Client: The target is a MerR family transcriptional regulator from Halomonas, and the site spans helices and adjoining loops. My binder is an antibody Fv.

Target: MSEERFTLDDVIRAGGCPAGIRRWFTARGDDLPPGVELRSFLREGITLDQARACRDGFVDRAIRLKETRHGR

Starting design: VH: QVQLQQSGAELVRAGSSVKMSCKASGYTITRSEINWVKQRPGQGLEWIGYINTRYGITSYNEKFKGKTTLTVDRSSSTAYMQLRSLTSEDAAVYFCARNPLLKNYRKRIRKISWGQGTTLTVSS VL: DIQMTQTTSSLSASLGDRVTISCRASQDIRDKLNWYQQKPDGTVKLLIYYASNLKSGVPSRFSGSGSGTDYSLTISNLEHEDIATYFCQQDYSDTATFGGGTKLEIK

Predicted complex (target, then binder):
């Protein structure tokens, strides 16, 4: 229960555009943390720790929005 | 439990196109990663691509870009693969396989199901 | 693309034997490795997912192990029904790849 995952739904909910997700992954390339891959993200999401490790301002805001909605 | 039923064997002329189907039952196809796999006679398995049916996002093995189009009809729970400009190299058995999309922390559970395969024969 | 190598293309063993099939990835795939069985009739089934998890309904004589780049499938107490080709497959990257397969024959 404690391993809430960050998903493309969270990106959409935070105002992101799903059409650009492949380009975002391609542009970051090797700068992405280990285990952060588009296929895994689309299929099962990534952990919140992995998402934070991306060091991306939009992602960080999306995590905060997600946590506020869950009362954490 | 998901069952995948693939369309029947095809005999198609070189240069033309074919569209084969993969119908899911037991669950809606809308929460799936549908993979397509090629196997030539006596050969191993070769991954073609996937379609994520929740978001409509596709990915293709580079060898199959331009050759292959993956689509889904959510209302009929059917995934499709179209192959174009057929050659003898395309004669093979084609499988679909469903990997469920995970919405929770149970990322270590896989319920991957395979269809029975569709045999494609290409005539000159 | 991540290359998946099964160095043994065919393997012959006796009933009751224990065999181990190896699979190597060209980079760390973080345990996102599946093992499939293809019977002679062409039917394909999942055996092991996430390197070591036995799919429900698969006999316990099948097991998976390994991490990082090196993975193994072990089959104990070989039975006639185990005649098949075994494929490893990574689903870590956007472009999934299969190993070349290992055909198991029973003497």
């Amino acid at each position: 229960m404690s391993e809430e995952r960050f998903t493309l739904d969270d990106v959409i909910r935070a105002g992101g555009c799903p059409a650009g997700i492949r380009r975002w992954f391609t542009a970051r390339g090797d700068d992405l943390p280990p285990g952060v891959e588009l296929r895994s993200f689309l299929r099962e999401g990534i952990t919140l720790d992995q998402a934070r490790a991306c060091r991306d301002g939009f992602v960080d805001r999306a995590i905060r929005l997600k946590e506020t909605r869950h009362g954490r | 439990q998901v069952q995948l039923q693939q369309s029947g064997a095809e005999l198609v002329r070189a240069g033309s196109s074919v569209k084969m189907s993969c119908k899911a039952s037991g669950y809606t196809i809308t929460r799936s990663e549908i993979n397509w796999v090629k196997q030539r006679p006596g050969q191993g398995l070769e991954w073609i691509g996937y379609i994520n049916t929740r978001y409509g996002i596709t990915s293709y093995n580079e060898k199959f870009k331009g050759k292959t189009t993956l689509t889904v009809d959510r209302s009929s729970s059917t995934a499709y693969m179209q192959l174009r400009s057929l050659t003898s190299e395309d004669a093979a058995v084609y499988f679909c396989a469903r990997n469920p999309l995970l919405k929770n922390y149970r990322k270590r559970i896989r319920k991957i199901s395979w269809g029975q395969g569709t045999t494609l024969t290409v005539s000159s | 693309d991540i290359q998946m190598t099964q160095t043994t293309s065919s393997l012959s063993a006796s009933l009751g034997d224990r065999v181990t099939i190896s699979c190597r990835a060209s980079q760390d795939i973080r345990d996102k490795l599946n093992w499939y069985q293809q019977k002679p009739d062409g039917t394909v089934k999942l055996l092991i997912y996430y390197a070591s998890n036995l799919k429900s309904g698969v006999p316990s004589r099948f097991s998976g192990s390994g991490s990082g780049t090196d993975y193994s499938l072990t089959i104990s107490n070989l039975e006639h029904e185990d005649i098949a080709t075994y494929f490893c497959q990574q689903d870590y990257s956007d472009t999934a790849t299969f190993g070349g397969g290992t055909k198991l024959e029973i003497k």

Consultant: All structures and binding effects here are predictions, as none of these binders has been made or assayed. Binder residues carry HC or LC, for heavy or light chain, and unprefixed residues are the target's. Numbering is sequential along each chain. Each trial is compared with the template, the best design so far.

Client: What does HC K103I do?

Consultant: It is predicted to be beneficial and enters the template. The CDR-H3 lysine has no stable contact, whereas isoleucine rests against T7, whose methyl group probably suits a nonpolar neighbour.

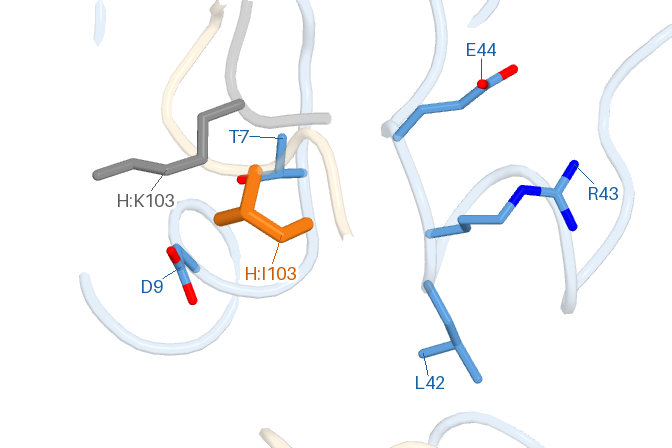
HC K103I near T7, R43 and E44, with the old side chain gray, the new one orange and target residues blue. The close-ups each come from a single predicted structure, whose polar contacts are dashed; the description keeps to bonds found in a majority of the models.

Client: And HC R54G?

Consultant: This replacement is predicted to be strongly deleterious. Glycine removes the CDR-H2 salt bridge to D9, and new packing by neighbouring residues against P18, I21 and L42 apparently cannot compensate.

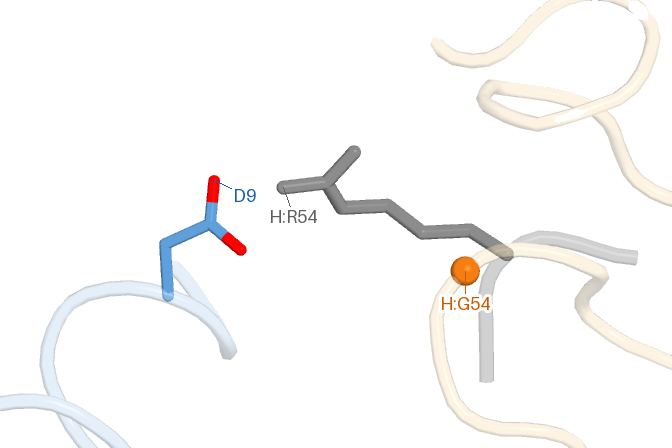
HC R54G beside target D9.

Client: How about HC R106K + LC Y92K?

Consultant: The pair is predicted to be beneficial and is carried forward. In CDR-L3, LC K92 trades tyrosine's hydrogen bonds to G35 and S40 for a salt bridge with E37, which LC R30 and LC K32 now also engage. HC K106 gains contact with S2. Surrounding E37 with positive charge plausibly helps, though neither replacement is isolated.

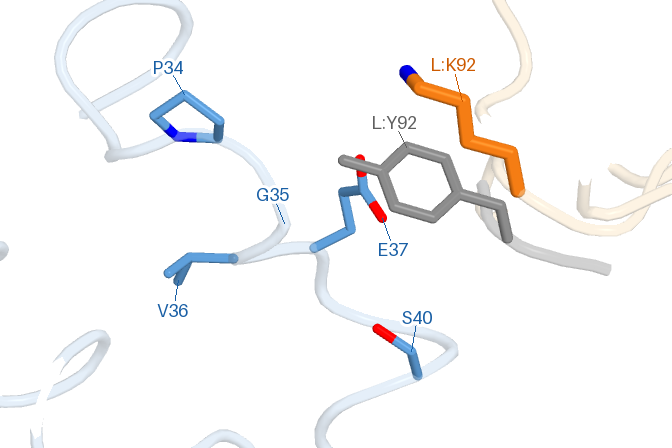
LC Y92K near target G35, E37 and S40.

Client: What of HC Y55R + HC R108L + LC K32H + LC D94K?

Consultant: Together they are predicted to be strongly deleterious, with no reliable pose to interpret. In the template, HC Y55 lies against L8, D9 and I12, HC R108 sits near R5, LC K32 pairs with E37, and LC D94 with R22. Losing the ring or putting lysine beside R22 could be responsible.

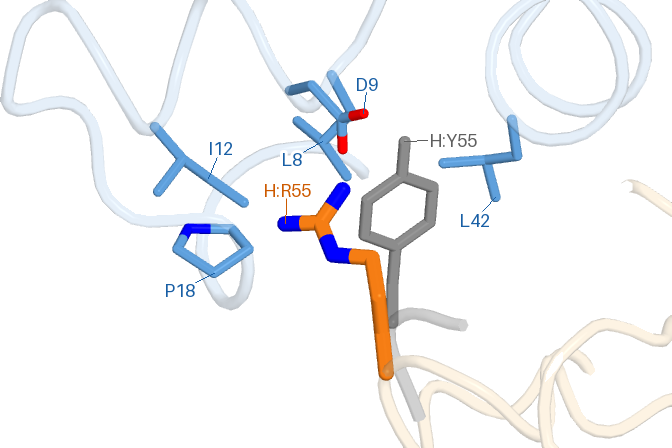
HC Y55R laid onto the earlier pose, near target L8, D9 and I12.

Client: And HC N52G + LC Y50M?

Consultant: These are also predicted to be strongly deleterious. HC N52 in CDR-H2 loses its hydrogen bond to the L42 backbone, while LC Y50 gives up only a glancing contact with E44. That makes the glycine the likelier cause.

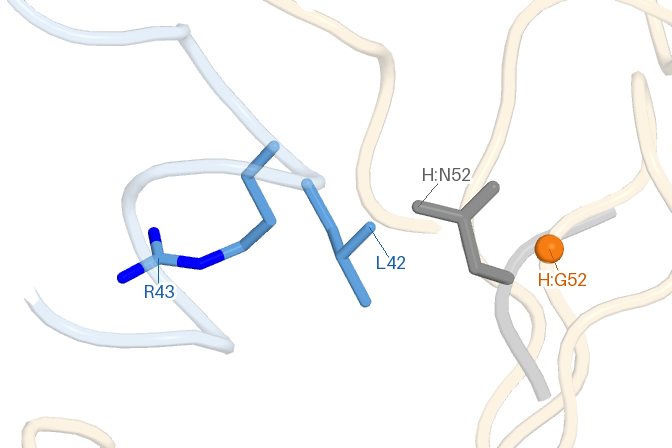
HC N52G near target L42 and R43.

Client: Does HC T58S matter?

Consultant: It is predicted to be neutral, so the template keeps threonine. This CDR-H2 position hydrogen-bonds to R22 through its backbone, which serine does too.

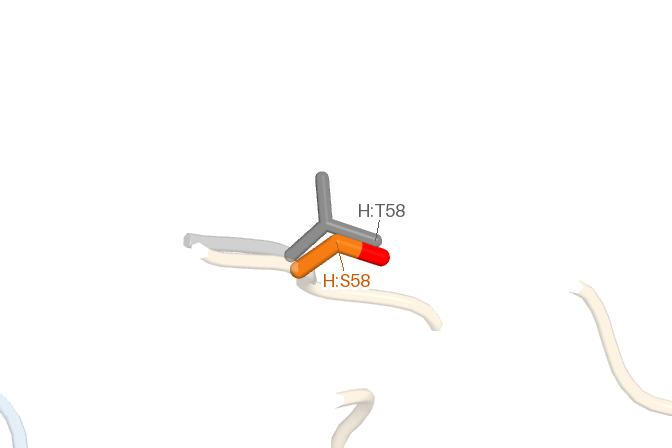
HC T58S, with no target residue close enough to draw.

Client: What about HC G56D + HC N99T + LC D31N + LC A96S?

Consultant: The set is predicted to be beneficial, and all four join the template. LC S96 in CDR-L3 hydrogen-bonds to R39, which alanine only brushes. HC position 99 still just grazes R43, and the other two make no stable contact before or after. The new hydroxyl is a plausible explanation, but the credit belongs to the group.

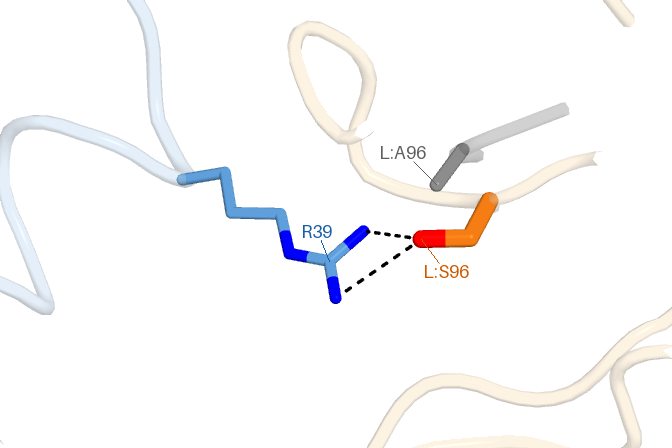
LC A96S beside target R39.

Client: And LC D91S?

Consultant: On its own, it is predicted to be strongly deleterious. The CDR-L3 aspartate packs against R43 and forms a salt bridge with it, while serine offers only a backbone hydrogen bond. HC E33 loses its bridge to R43 too, suggesting that this arginine needs acidic partners.

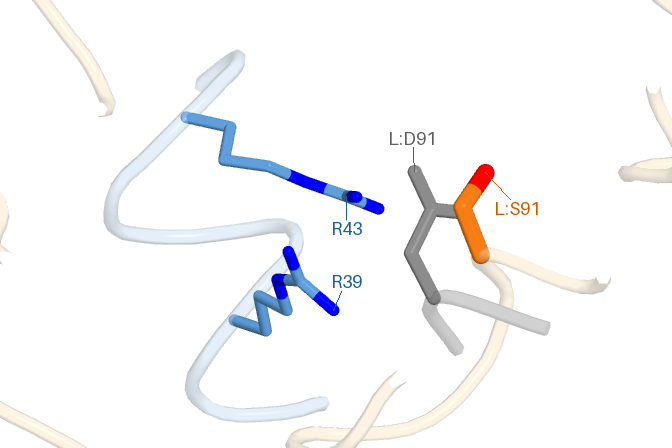
LC D91S near target R39 and R43.

Client: How does LC K92Y + LC T95P fare?

Consultant: It is predicted to be strongly deleterious. Restoring tyrosine exchanges the E37 salt bridge for a backbone hydrogen bond to R39, proline loses threonine's faint R39 contact, and the pose moves. Either the lost charge or a constrained CDR-L3 might be the cause.

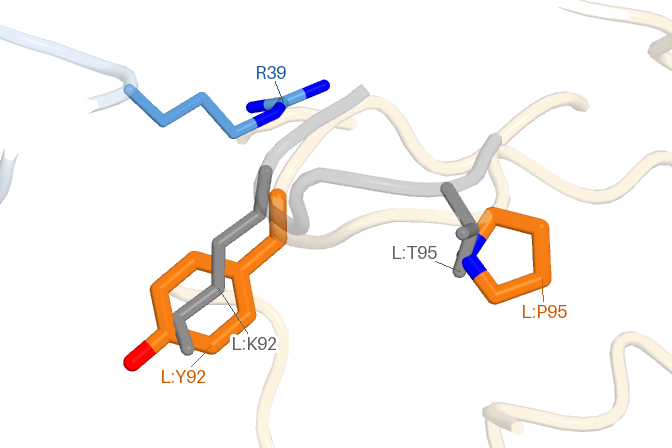
LC K92Y + LC T95P near target R39, with the old binder laid onto the new pose.

Client: And HC Y50F + HC R54K + LC K92R + LC T95L?

Consultant: The combination is predicted to be deleterious. The first three preserve, respectively, packing against R39 and the salt bridges to D9 and E37. Only the marginal touch of LC T95 on R39 disappears, so the contacts do not explain the result.

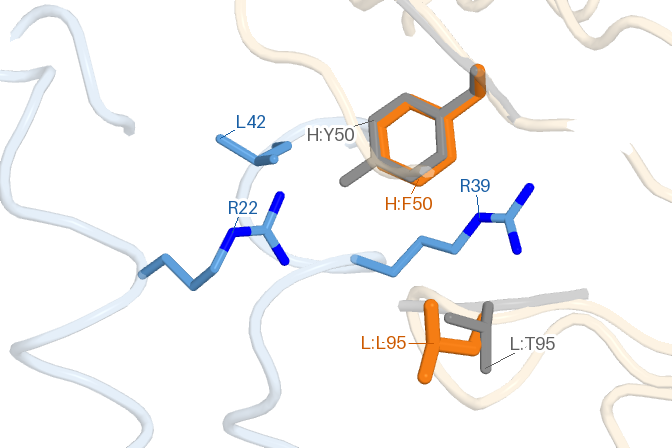
HC Y50F + LC T95L near target R22, R39 and L42.

Client: What happens with HC L101R + HC R110A + LC R30N + LC T95P?

Consultant: This trial is predicted to be strongly deleterious, and its pose is too uncertain to read. In the template, HC L101 packs against R43, HC R110 lies near it, LC R30 pairs with E37, and LC T95 skims R39. A new arginine beside R43 may repel it, but that is conjecture.

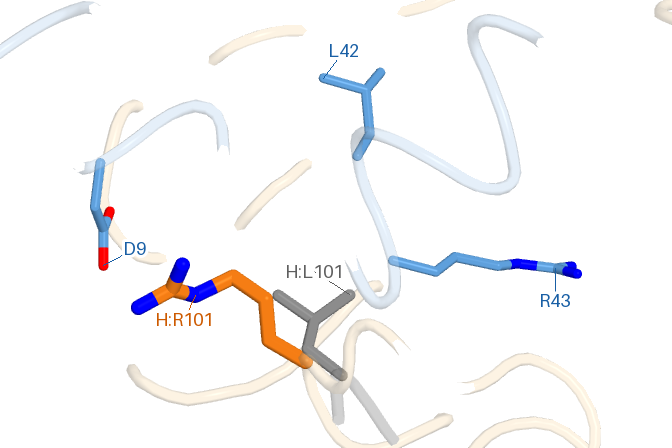
HC L101R laid onto the earlier pose, near target D9, L42 and R43.

Client: And HC L102E + LC D94Y?

Consultant: Jointly they are predicted to be strongly deleterious. HC E102 keeps leucine's backbone bond to R43. LC Y94 hydrogen-bonds to R22 and packs against it and L38, but the salt bridge is gone. Charge pairing may matter more than bulk there, although the glutamate could also contribute.

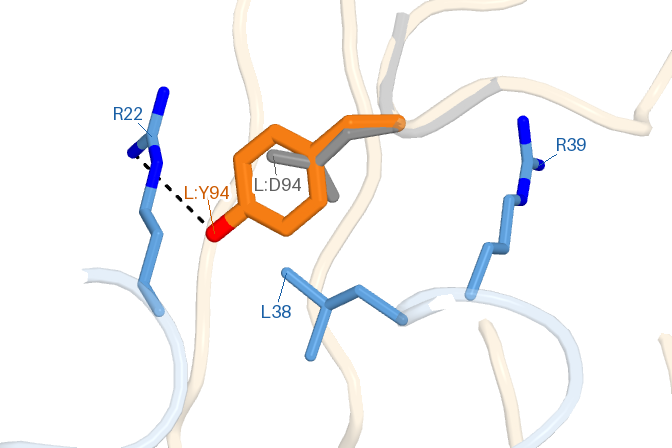
LC D94Y near target R22, L38 and R39.

Client: What about HC L101D + LC R30Y?

Consultant: That pair is predicted to be deleterious. Aspartate hardly reaches R43, where leucine packs, and the neighbouring backbone bond from HC L102 disappears. In CDR-L1, tyrosine forfeits the E37 salt bridge. An acid placed near an arginine does not necessarily pair with it.

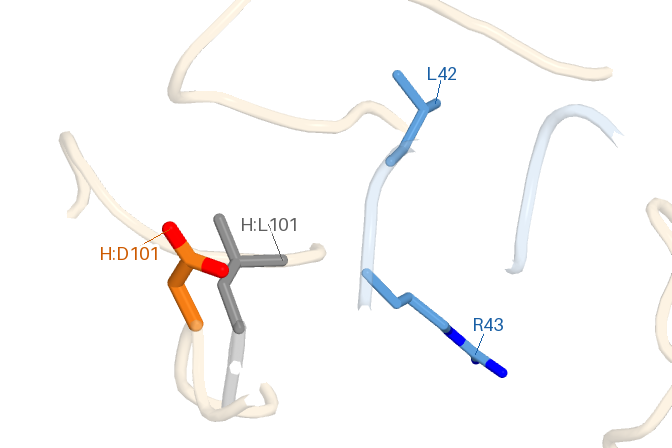
HC L101D near target L42 and R43.

Client: And HC I103R?

Consultant: Arginine here is predicted to be strongly deleterious. Isoleucine contacts T7, R43 and E44, whereas arginine lies against R5 and E44, and the HC L102 backbone bond is lost. Since lysine also fares worse than isoleucine, a compact nonpolar side chain seems to seat this loop better.

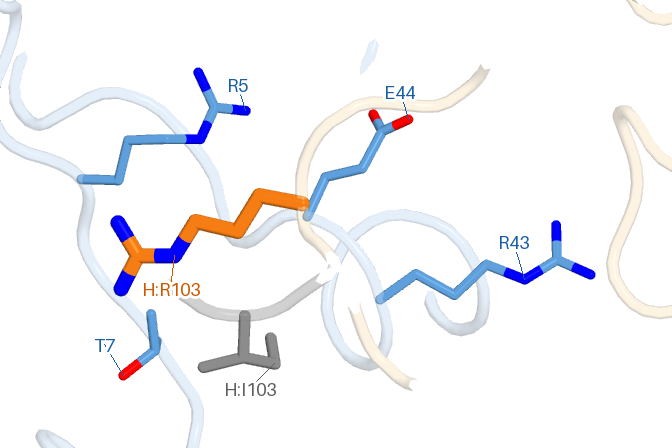
HC I103R near target R5, T7, R43 and E44, with the old binder laid onto the new pose.

Client: How about HC L102R + HC R110K + LC K92Y + LC S96A?

Consultant: The four are predicted to be strongly deleterious. HC R102 keeps the backbone bond and adds a salt bridge to D9, and HC position 110 no longer crowds R43. However, the LC replacements remove a salt bridge to E37 and a hydrogen bond to R39, while HC I103 leaves T7 and E44. Those losses probably outweigh the gains.

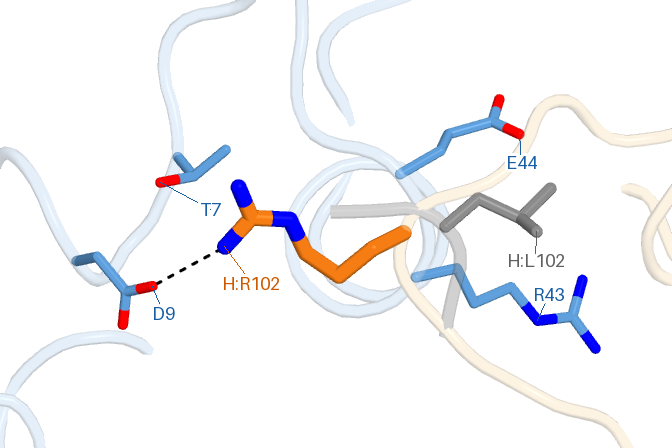
HC L102R near target T7, D9, R43 and E44.

Client: And HC L102P + LC S93T?

Consultant: The effect is predicted to be deleterious. Proline, which restricts the backbone and lacks an amide hydrogen, loses the main-chain bond to R43. LC T93 retains serine's backbone bond to R39, so proline is the stronger suspect.

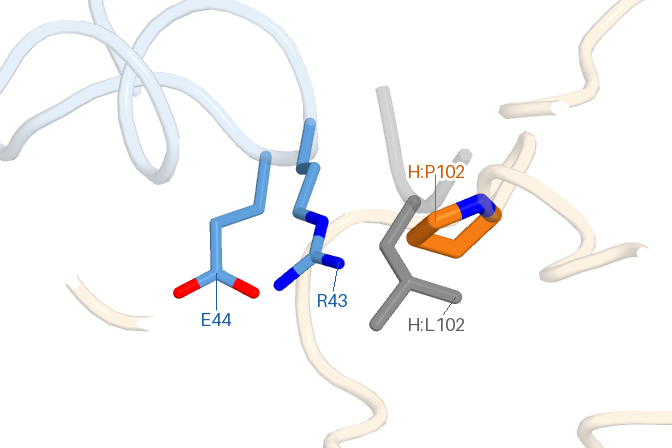
HC L102P near target R43 and E44.

Client: What does LC S96P do?

Consultant: It is predicted to be strongly deleterious. Packing replaces the hydrogen bond to R39. LC D91 gains a salt bridge to R39, but those from HC E33 to R43 and LC K32 to E37 vanish, suggesting a wider disturbance of the polar network.

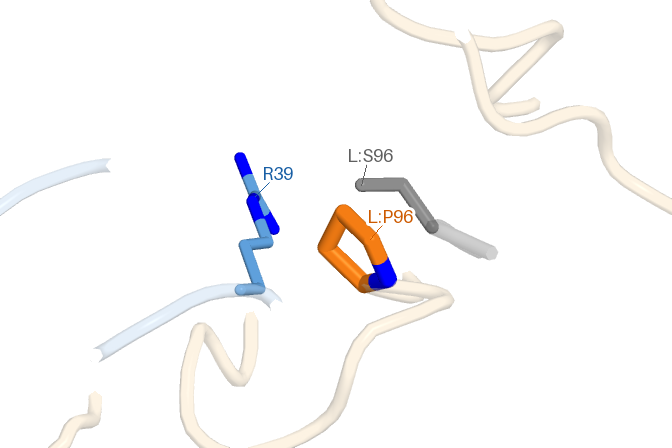
LC S96P beside target R39.

Client: Which design is best overall?

Consultant: The one carrying HC G56D + HC N99T + HC K103I + HC R106K + LC D31N + LC Y92K + LC A96S. Together these are predicted to be strongly beneficial relative to the start, and the interface is confidently modelled.

Final design: VH: QVQLQQSGAELVRAGSSVKMSCKASGYTITRSEINWVKQRPGQGLEWIGYINTRYDITSYNEKFKGKTTLTVDRSSSTAYMQLRSLTSEDAAVYFCARTPLLINYKKRIRKISWGQGTTLTVSS VL: DIQMTQTTSSLSASLGDRVTISCRASQDIRNKLNWYQQKPDGTVKLLIYYASNLKSGVPSRFSGSGSGTDYSLTISNLEHEDIATYFCQQDKSDTSTFGGGTKLEIK

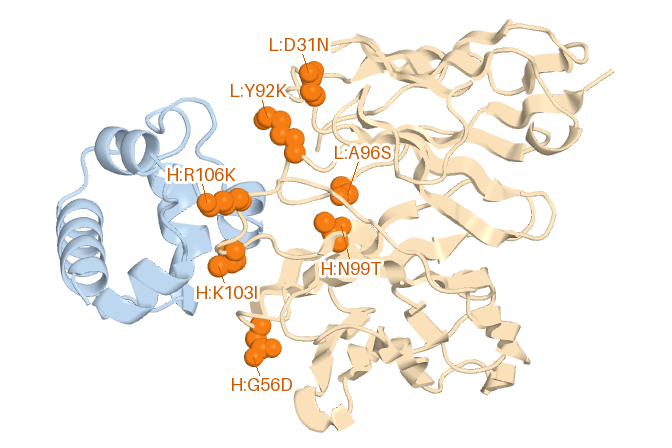
The final complex, with the target pale blue, the binder pale orange and side chains that differ from the start as orange spheres.

Client: So what does this target want from a binder?

Consultant: The predictions favor matched charges: acids at HC 33 and LC 91 around R39 and R43, an acid at LC 94 for R22, arginine at HC 54 for D9, and basic side chains at LC 30, LC 32 and LC 92 for E37. They also favor small hydrogen-bonding side chains, with HC N35 and LC S96 facing R39 and HC N52 facing the L42 backbone. Packing comes from HC Y55 on L8, I12 and L42, HC L101 on R43, and HC I103 on T7, with the HC L102 backbone holding R43.

They argue against removing those salt bridges, putting glycine at CDR-H2 contacts, placing long basic side chains at HC 103, or introducing proline into the contacting stretches of CDR-H3 and CDR-L3.